The target is a DNA-binding transcriptional regulator of the MarR family, from Actinomycetes. The site is a mostly helical surface, where hydrophobic side chains lie beside a loop rich in charged residues.

Target sequence: MTTRWLDQDERAVWMRLQVIGEWLPNAVEAQLRRDAGLTRYEYYVLVILSESPDRSRLMSDLAAATNGSLSRLSHAAAKLEANGFITRDFAPGQRRSTMATLTEEGWRKLVDAAPGHVENVRQLLFDRLTPEQTKALLDALDPLFGPGWQVRVGLPPNC

The binder is a 119-residue nanobody with this starting sequence: QVQLQESGGGLVQAGGSLRLSCAASGSTSSIAEMGWYRQAPGKLRELVAAINRYGSAIYADSVKGRFTISRDNAKNTVYLQMNSLKAEDTAVYYCNAVTREGFLLQQYWGQGTQVTVSS

This is the structural model for those sequences.
């Protein structure tokens, strides 16, 4: 088989995507740490708990929902609990399972952090694009996602 | 792209009750939470109650036992039943909706409805 080398436009796009893939998550983390004192993963833990029944989840389920190892989650949870944003307790009648629960302070932290996070997303990307360019980018990105991706990230089917 | 319309505010005697309603319209399928905040003159806005799509609620300590939040997901409407009202409950009450798309949260606010509790 002959190698299908990339053309000039394809190389330029690939380079930008590789740089964005490293730079964008780091820039998001930097803002959350500076303005909210949270890592990106800690922020995600609070988001998932806020949308859970009783604002609680088993630690194993929470690790799965945040795409983290139980070890990574335990580390994040220790910090969040020390700051009063969650509590951890054994499930009633079940001594083998630990539940994490979002506190009122944790909910307030999450709500207070969201505007700054959104402003950072705007400054990193959408303030530099026209509405037409944003739509064109969406159209270009959509074919890269497999079936059912909206459900996997908690979006409605037609988003 | 979520619009919120509050109703049910007004003047009530201390010890009385009111029920607030807030209907969401527009792009409602991503609404994860709805709730109520209030702001009294010269005070910062504060959380009163919030409820997620599973019906799990959080209340400010100052209203626990007196206020009840509930949600009708089919109608995208949240209610705040306010009982045993006190003068300290006098404020503009704002409906809030939080949408979630992945880990991105955005907030939408109503224009507010006045609640005044007279002695």
């Amino acid at each position: 088989m002959t190698t299908r080398w990339l053309d000039q436009d394809e190389r330029a796009v690939w380079m930008r995507l590789q740089v964005i893939g490293e730079w964008l998550p780091n820039a998001v983390e930097a803002q959350l740490r500076r303005d909210a004192g949270l890592t990106r993963y800690e922020y995600y833990v609070l988001v998932i708990l806020s949308e859970s029944p009783d604002r609680s989840r088993l630690m194993s389920d929470l690790a799965a929902a945040t795409n983290g190892s139980l070890s990574r989650l335990s580390h994040a949870a220790a910090k969040l609990e020390a700051n009063g944003f969650i509590t951890r307790d054994f499930a009633p009648g079940q001594r083998r399972s630990t539940m994490a629960t979002l506190t009122e302070e944790g909910w307030r932290k999450l709500v207070d952090a969201a505007p700054g996070h959104v402003e950072n997303v705007r400054q990193l990307l959408f303030d530099r694009l026209t509405p037409e360019q944003t739509k064109a980018l969406l159209d270009a990105l959509d074919p890269l996602f497999g079936p059912g991706w909206q459900v996997r990230v908690g979006l409605p089917p037609n988003c | 792209q979520v619009q919120l319309q509050e109703s049910g505010g007004g003047l009530v005697q201390a010890g009385g009750s009111l029920r607030l309603s807030c209907a969401a319209s527009g792009s409602t399928s991503s609404i994860a939470e709805m709730g109520w905040y209030r702001q009294a003159p010269g005070k910062l806005r504060e959380l009163v109650a919030a409820i997620n799509r599973y019906g799990s609620a959080i209340y400010a300590d100052s209203v626990k036992g007196r206020f009840t939040i509930s949600r009708d997901n089919a109608k995208n409407t949240v209610y705040l039943q306010m009982n045993s009202l006190k003068a300290e409950d006098t404020a503009v009450y704002y409906c809030n909706a939080v949408t979630r798309e992945g880990f991105l949260l955005q907030q939408y606010w109503g224009q507010g409805t006045q609640v005044t509790v007279s002695s």

All structures and effects here come from structure prediction rather than measurement, so real binding may differ. Numbering is sequential along each chain, not an antibody scheme, and mutations are always in the binder.

At the start, CDR1 meets target E51, R55 and W107, CDR2 follows the target's S52–R55 loop, and CDR3 covers target Y44, V47, I48 and L110. Each mutant is built on, and compared with, the best design so far, called the template.

We begin with E33K+R100Y. In CDR1, E33 forms a salt bridge with target R55 and rests against W107, while R100 in CDR3 touches target V47 and pairs with E51. The mutant is predicted to be strongly deleterious. It has no reliable pose, plausibly because two salt bridges go at once and a lysine is placed near an arginine.

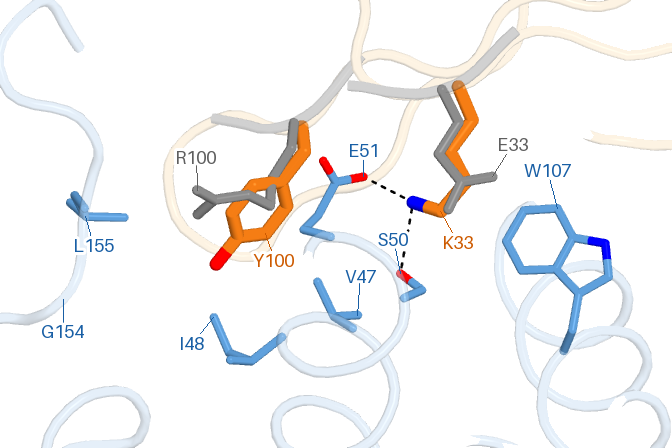
E33K+R100Y near target V47, E51 and W107, with old side chains gray, new ones orange and target residues blue. Only one of the repeated predictions is pictured each time, with dashes for its possible hydrogen bonds; the text goes by what most predictions agree on, which may be fewer bonds.

E101D+Q106E alters two CDR3 residues that only graze target C159 and V118, respectively. The predicted effect is strongly deleterious, and the binder cannot be placed with confidence. Such light contacts do not explain so large a loss.

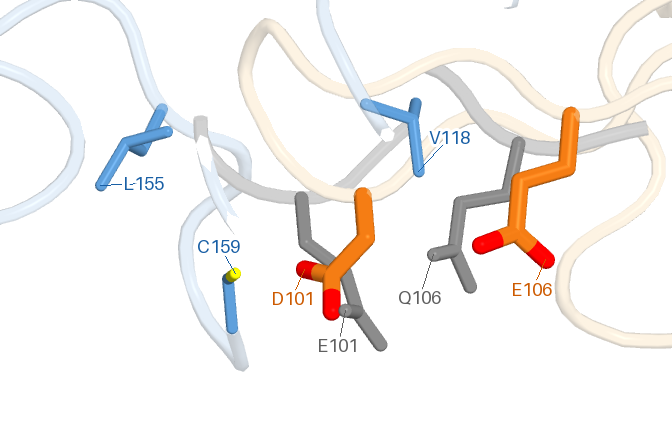
E101D+Q106E beside target V118, L155 and C159.

In A32R+L105W, the original alanine lies against target E51, and the leucine against target V47 and L110. This pair is predicted to be highly deleterious. R32 makes a salt bridge with target E51, and W105 adds target V111 and A114 to its contacts. However, the pose shifts: binder R100 stops packing against target E51, and binder F103 leaves target V47 and I48. The added bulk probably displaces useful neighbours.

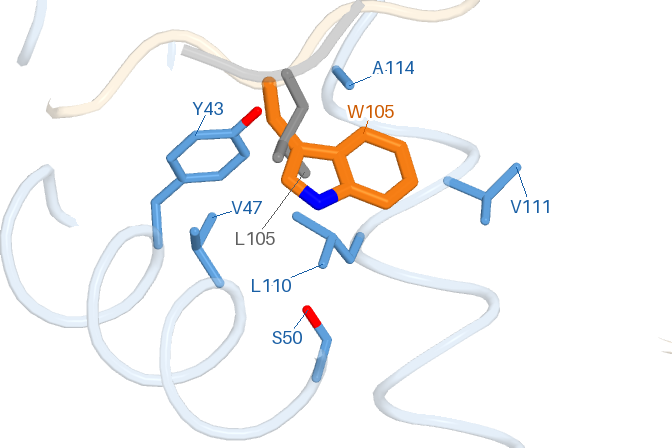
L105W among target V47, L110, V111 and A114.

A32Y+Q107G replaces the same alanine by target E51, along with a glutamine that hydrogen-bonds to the backbone of target V111. Its effect is predicted to be strongly deleterious. No dependable pose emerges, so crowding at position 32 and loss of the hydrogen bond are only candidate explanations.

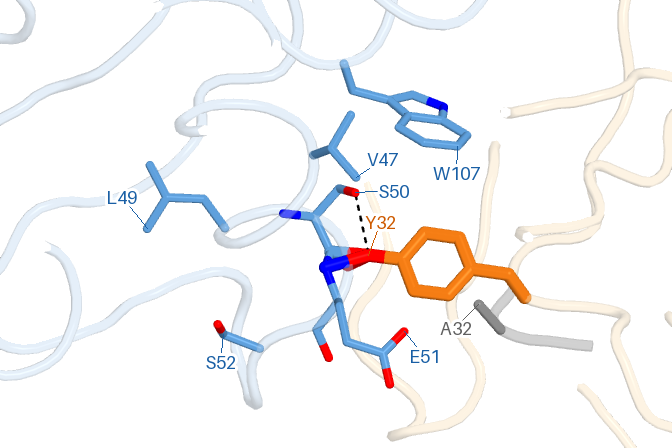
A32Y near target S50, E51 and W107.

Next is F103V+Q106M. The F103 ring sits against target Y44, V47 and I48, whereas Q106 hardly reaches target V118. The combination is predicted to be deleterious. M106 now packs against target V118, but V103 retains only target Y44, suggesting that valine is too small to span this hydrophobic patch.

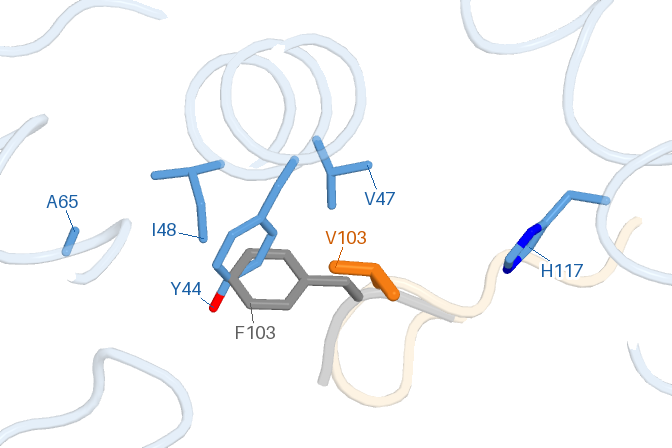
F103V facing target Y44, V47 and I48.

Y54H+I58V changes CDR2, where Y54 lies along target E51, S52 and P53, and I58 touches target R55, E104 and W107. This mutant is predicted to be beneficial and becomes the template. H54 has no persistent contact, and V58 keeps only target E104. The binder shifts, so that its A32 moves from target E51 to W107 and its E33 trades target R55 for R108, close to the like-charged target E104. The new seating may account for the gain, but the contacts offer no clear reason.

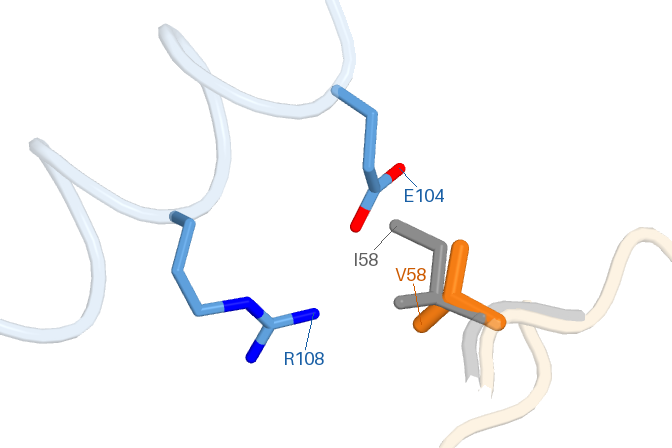
I58V near target E104 and R108, with the earlier binder superimposed on the mutant's pose.

Now consider E33W+Y59V. In the template, E33 contacts target W107 and sits between the opposing charges of target R108 and E104, while Y59 has no stable partner. The pair is predicted to be beneficial, and both mutations are carried forward. W33 packs against target S50, R55 and W107 and hydrogen-bonds to the S50 backbone; V59 merely brushes target E104. The pose moves again, bringing binder L47 and A50 onto target W107. Broad aromatic packing and relief of charge repulsion are likely contributors, although the two mutations are not tested apart.

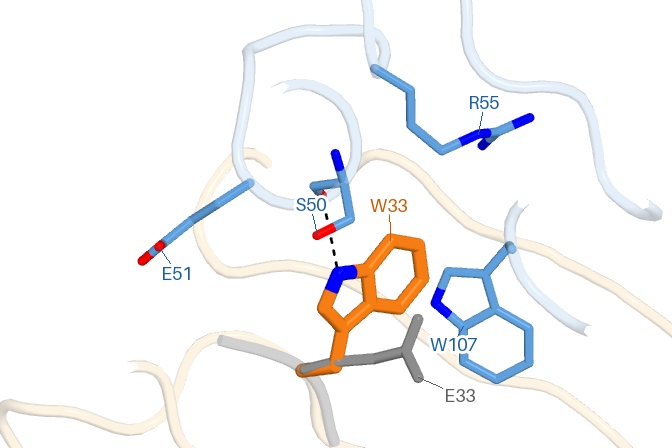
E33W near target S50, R55 and W107, with the earlier binder superimposed on the mutant's pose.

W33M+Q106M exchanges that tryptophan, with its contacts to target S50, R55 and W107, and the glutamine at the edge of target V118. The result is predicted to be deleterious. M106 packs against target V118 and M33 still touches target S50 and W107, but the backbone hydrogen bond and the R55 contact disappear. Binder L47 also leaves target W107. Methionine may be a poor substitute because it lacks both the flat ring and its NH donor.

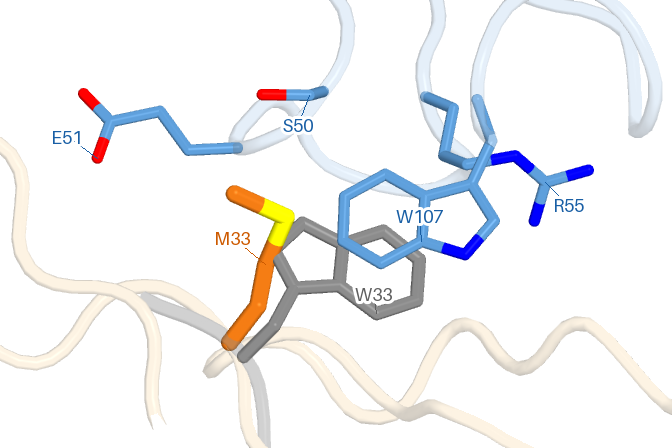
W33M beside target S50, R55 and W107.

In S56V+V58K, the serine being replaced touches target D54 and hydrogen-bonds to R55, and the valine at 58 contacts target E104 and W107. Prediction makes this a deleterious pair. K58 gains a salt bridge with target E104 but loses W107, and V56 keeps only target D54. Binder W33 and N52 both lose their hydrogen bonds to the backbone of target S50. One new charge pair apparently cannot repay a disturbed hydrogen-bond network.

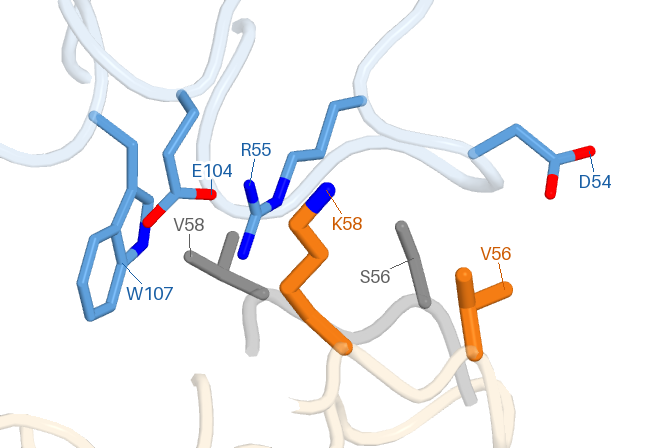
S56V+V58K with target D54, R55, E104 and W107.

R53M+H54Q involves two partners of target E51. R53 forms a salt bridge with it, and H54, in the current pose, hydrogen-bonds to its backbone while resting on target S52 and P53. The mutant is predicted to be deleterious. Q54 preserves the packing, but both polar links are gone, and binder F103 slides from target V47 and I48 toward R40. The links to target E51 may therefore help hold the whole binder in register.

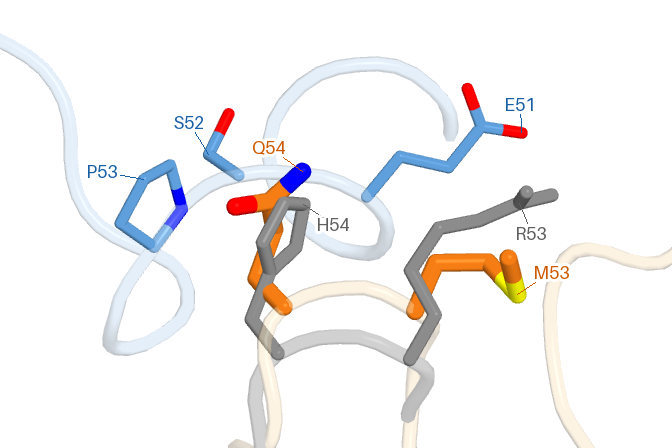
R53M+H54Q alongside target E51, S52 and P53.

H54G+F103Y removes the histidine side chain from target E51, S52 and P53, and adds a hydroxyl to the ring on target Y44, V47 and I48. A deleterious effect is predicted. G54 makes no lasting contact, binder R53 loses its salt bridge to target E51, and Y103 lies against target R40 and Y44. Either the lost loop packing or the displaced ring could be responsible.

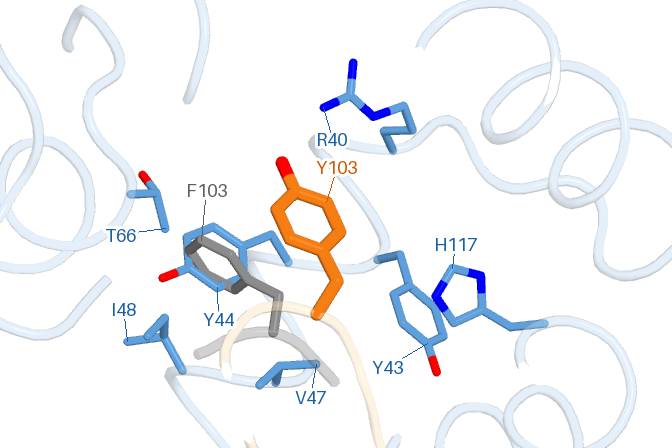
F103Y near target R40, Y44, V47 and I48.

With A32S+V98I, we change the alanine against target E51 and a CDR3 valine that has no consistent contact in the template. Together they are predicted to be beneficial, giving a new template. S32 hydrogen-bonds to target E51, I98 reaches target V111, and binder F103 gains target L155. Each mutation adds a single heavy atom that suits its partner, polar or hydrophobic, which probably allows new contacts without crowding. Their separate shares are unknown.

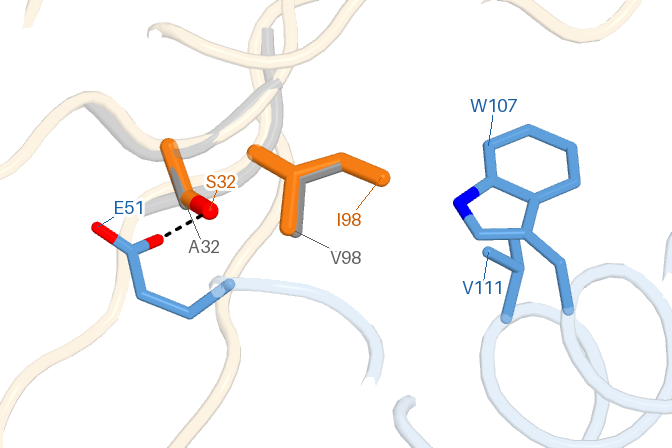
A32S+V98I with target E51, W107 and V111.

W33S+F103V replaces two aromatic residues: W33 on target S50, R55 and W107, and F103, now surrounded by target Y44, V47, I48, T66, L155 and P156. This is predicted to be strongly deleterious. S33 keeps only target W107 and V103 only target Y44, while the binder's framework residues L47 and K64 lose target W107 and E104, respectively. Small side chains seem to leave both patches underfilled.

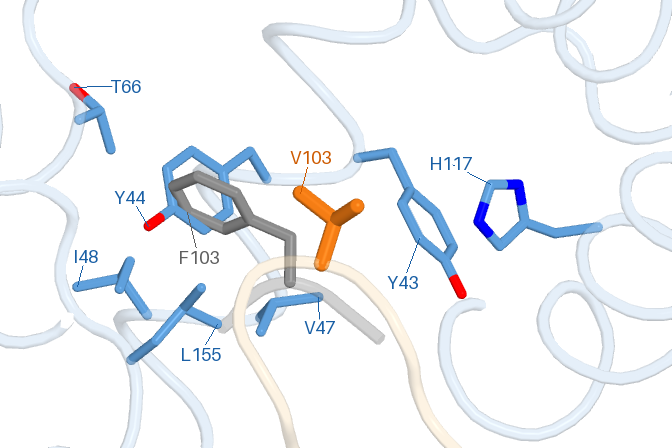
F103V among target Y44, V47, I48, T66 and L155.

H54Y+F103Y puts tyrosine in place of both the histidine on target E51, S52 and P53 and the phenylalanine in the patch around target Y44. The predicted effect is neutral, and the template stays as it is. Y54 packs against the same three residues without the hydrogen bond. Y103 loses target V47 and P156 but hydrogen-bonds to the backbone of target A65, so gains and losses may cancel. This points to glycine as the likelier problem in H54G+F103Y, though the templates differ.

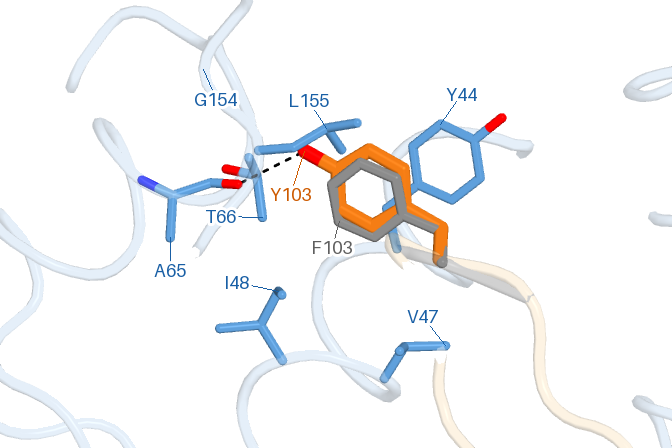
F103Y beside target Y44, I48, A65, T66 and L155.

W33N+H54Y pairs the same histidine mutation with replacement of the tryptophan on target S50, R55 and W107. The mutant is predicted to be deleterious. N33 hydrogen-bonds to target R55 and the S50 backbone and still touches W107, while Y54 packs as before. Yet binder S56 and A57 lose their existing hydrogen bonds to target R55, with S56 forming backbone bonds instead, and binder K64 loses target E104. Since H54Y also occurs in a neutral mutant, W33N is the likelier cause: polar contacts apparently cannot replace the large ring.

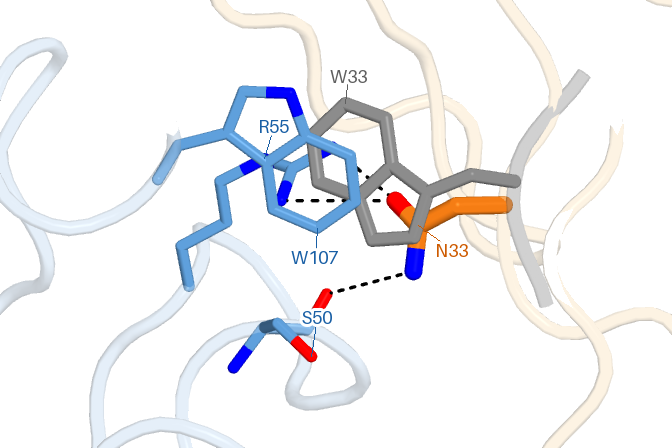
W33N next to target S50, R55 and W107.

The best design overall is thus A32S+E33W+Y54H+I58V+Y59V+V98I. Relative to the start, this set is predicted to be strongly beneficial, and its interface is modelled with confidence.

Final sequence: QVQLQESGGGLVQAGGSLRLSCAASGSTSSISWMGWYRQAPGKLRELVAAINRHGSAVVADSVKGRFTISRDNAKNTVYLQMNSLKAEDTAVYYCNAITREGFLLQQYWGQGTQVTVSS

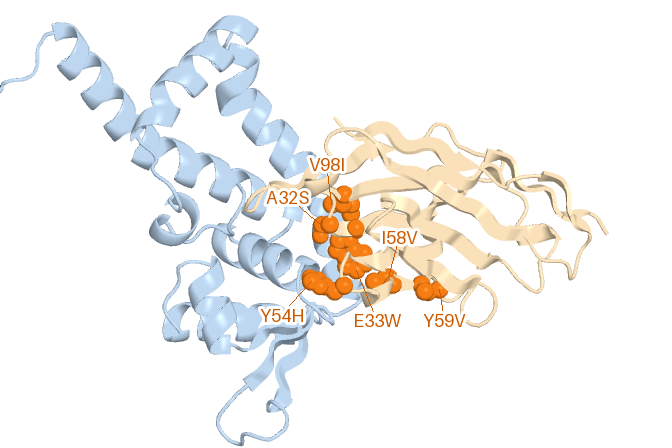
The final complex, with the target pale blue, the binder pale orange and side chains that differ from the start as orange spheres.

For this target, the predictions favor two aromatic anchors on the binder: tryptophan at 33 against target S50, R55 and W107, and phenylalanine, or perhaps tyrosine, at 103 in the patch around target Y44 and I48. Modest hydrophobic side chains support them, with binder L47, A50 and V58 around target W107, binder I98 on target V111, and binder L105 on target V47 and L110.

The favored polar contacts surround target E51 with binder S32, R53 and R100. A ring at binder position 54 covers target S52 and P53, while binder N52, S56 and Q107 supply hydrogen bonds. Because mutations come in pairs, the warnings are inferences: avoid shrinking the anchors, adding bulk at 32 or 105, stripping target E51 of its partners, or gaining a salt bridge at the expense of existing packing and hydrogen bonds.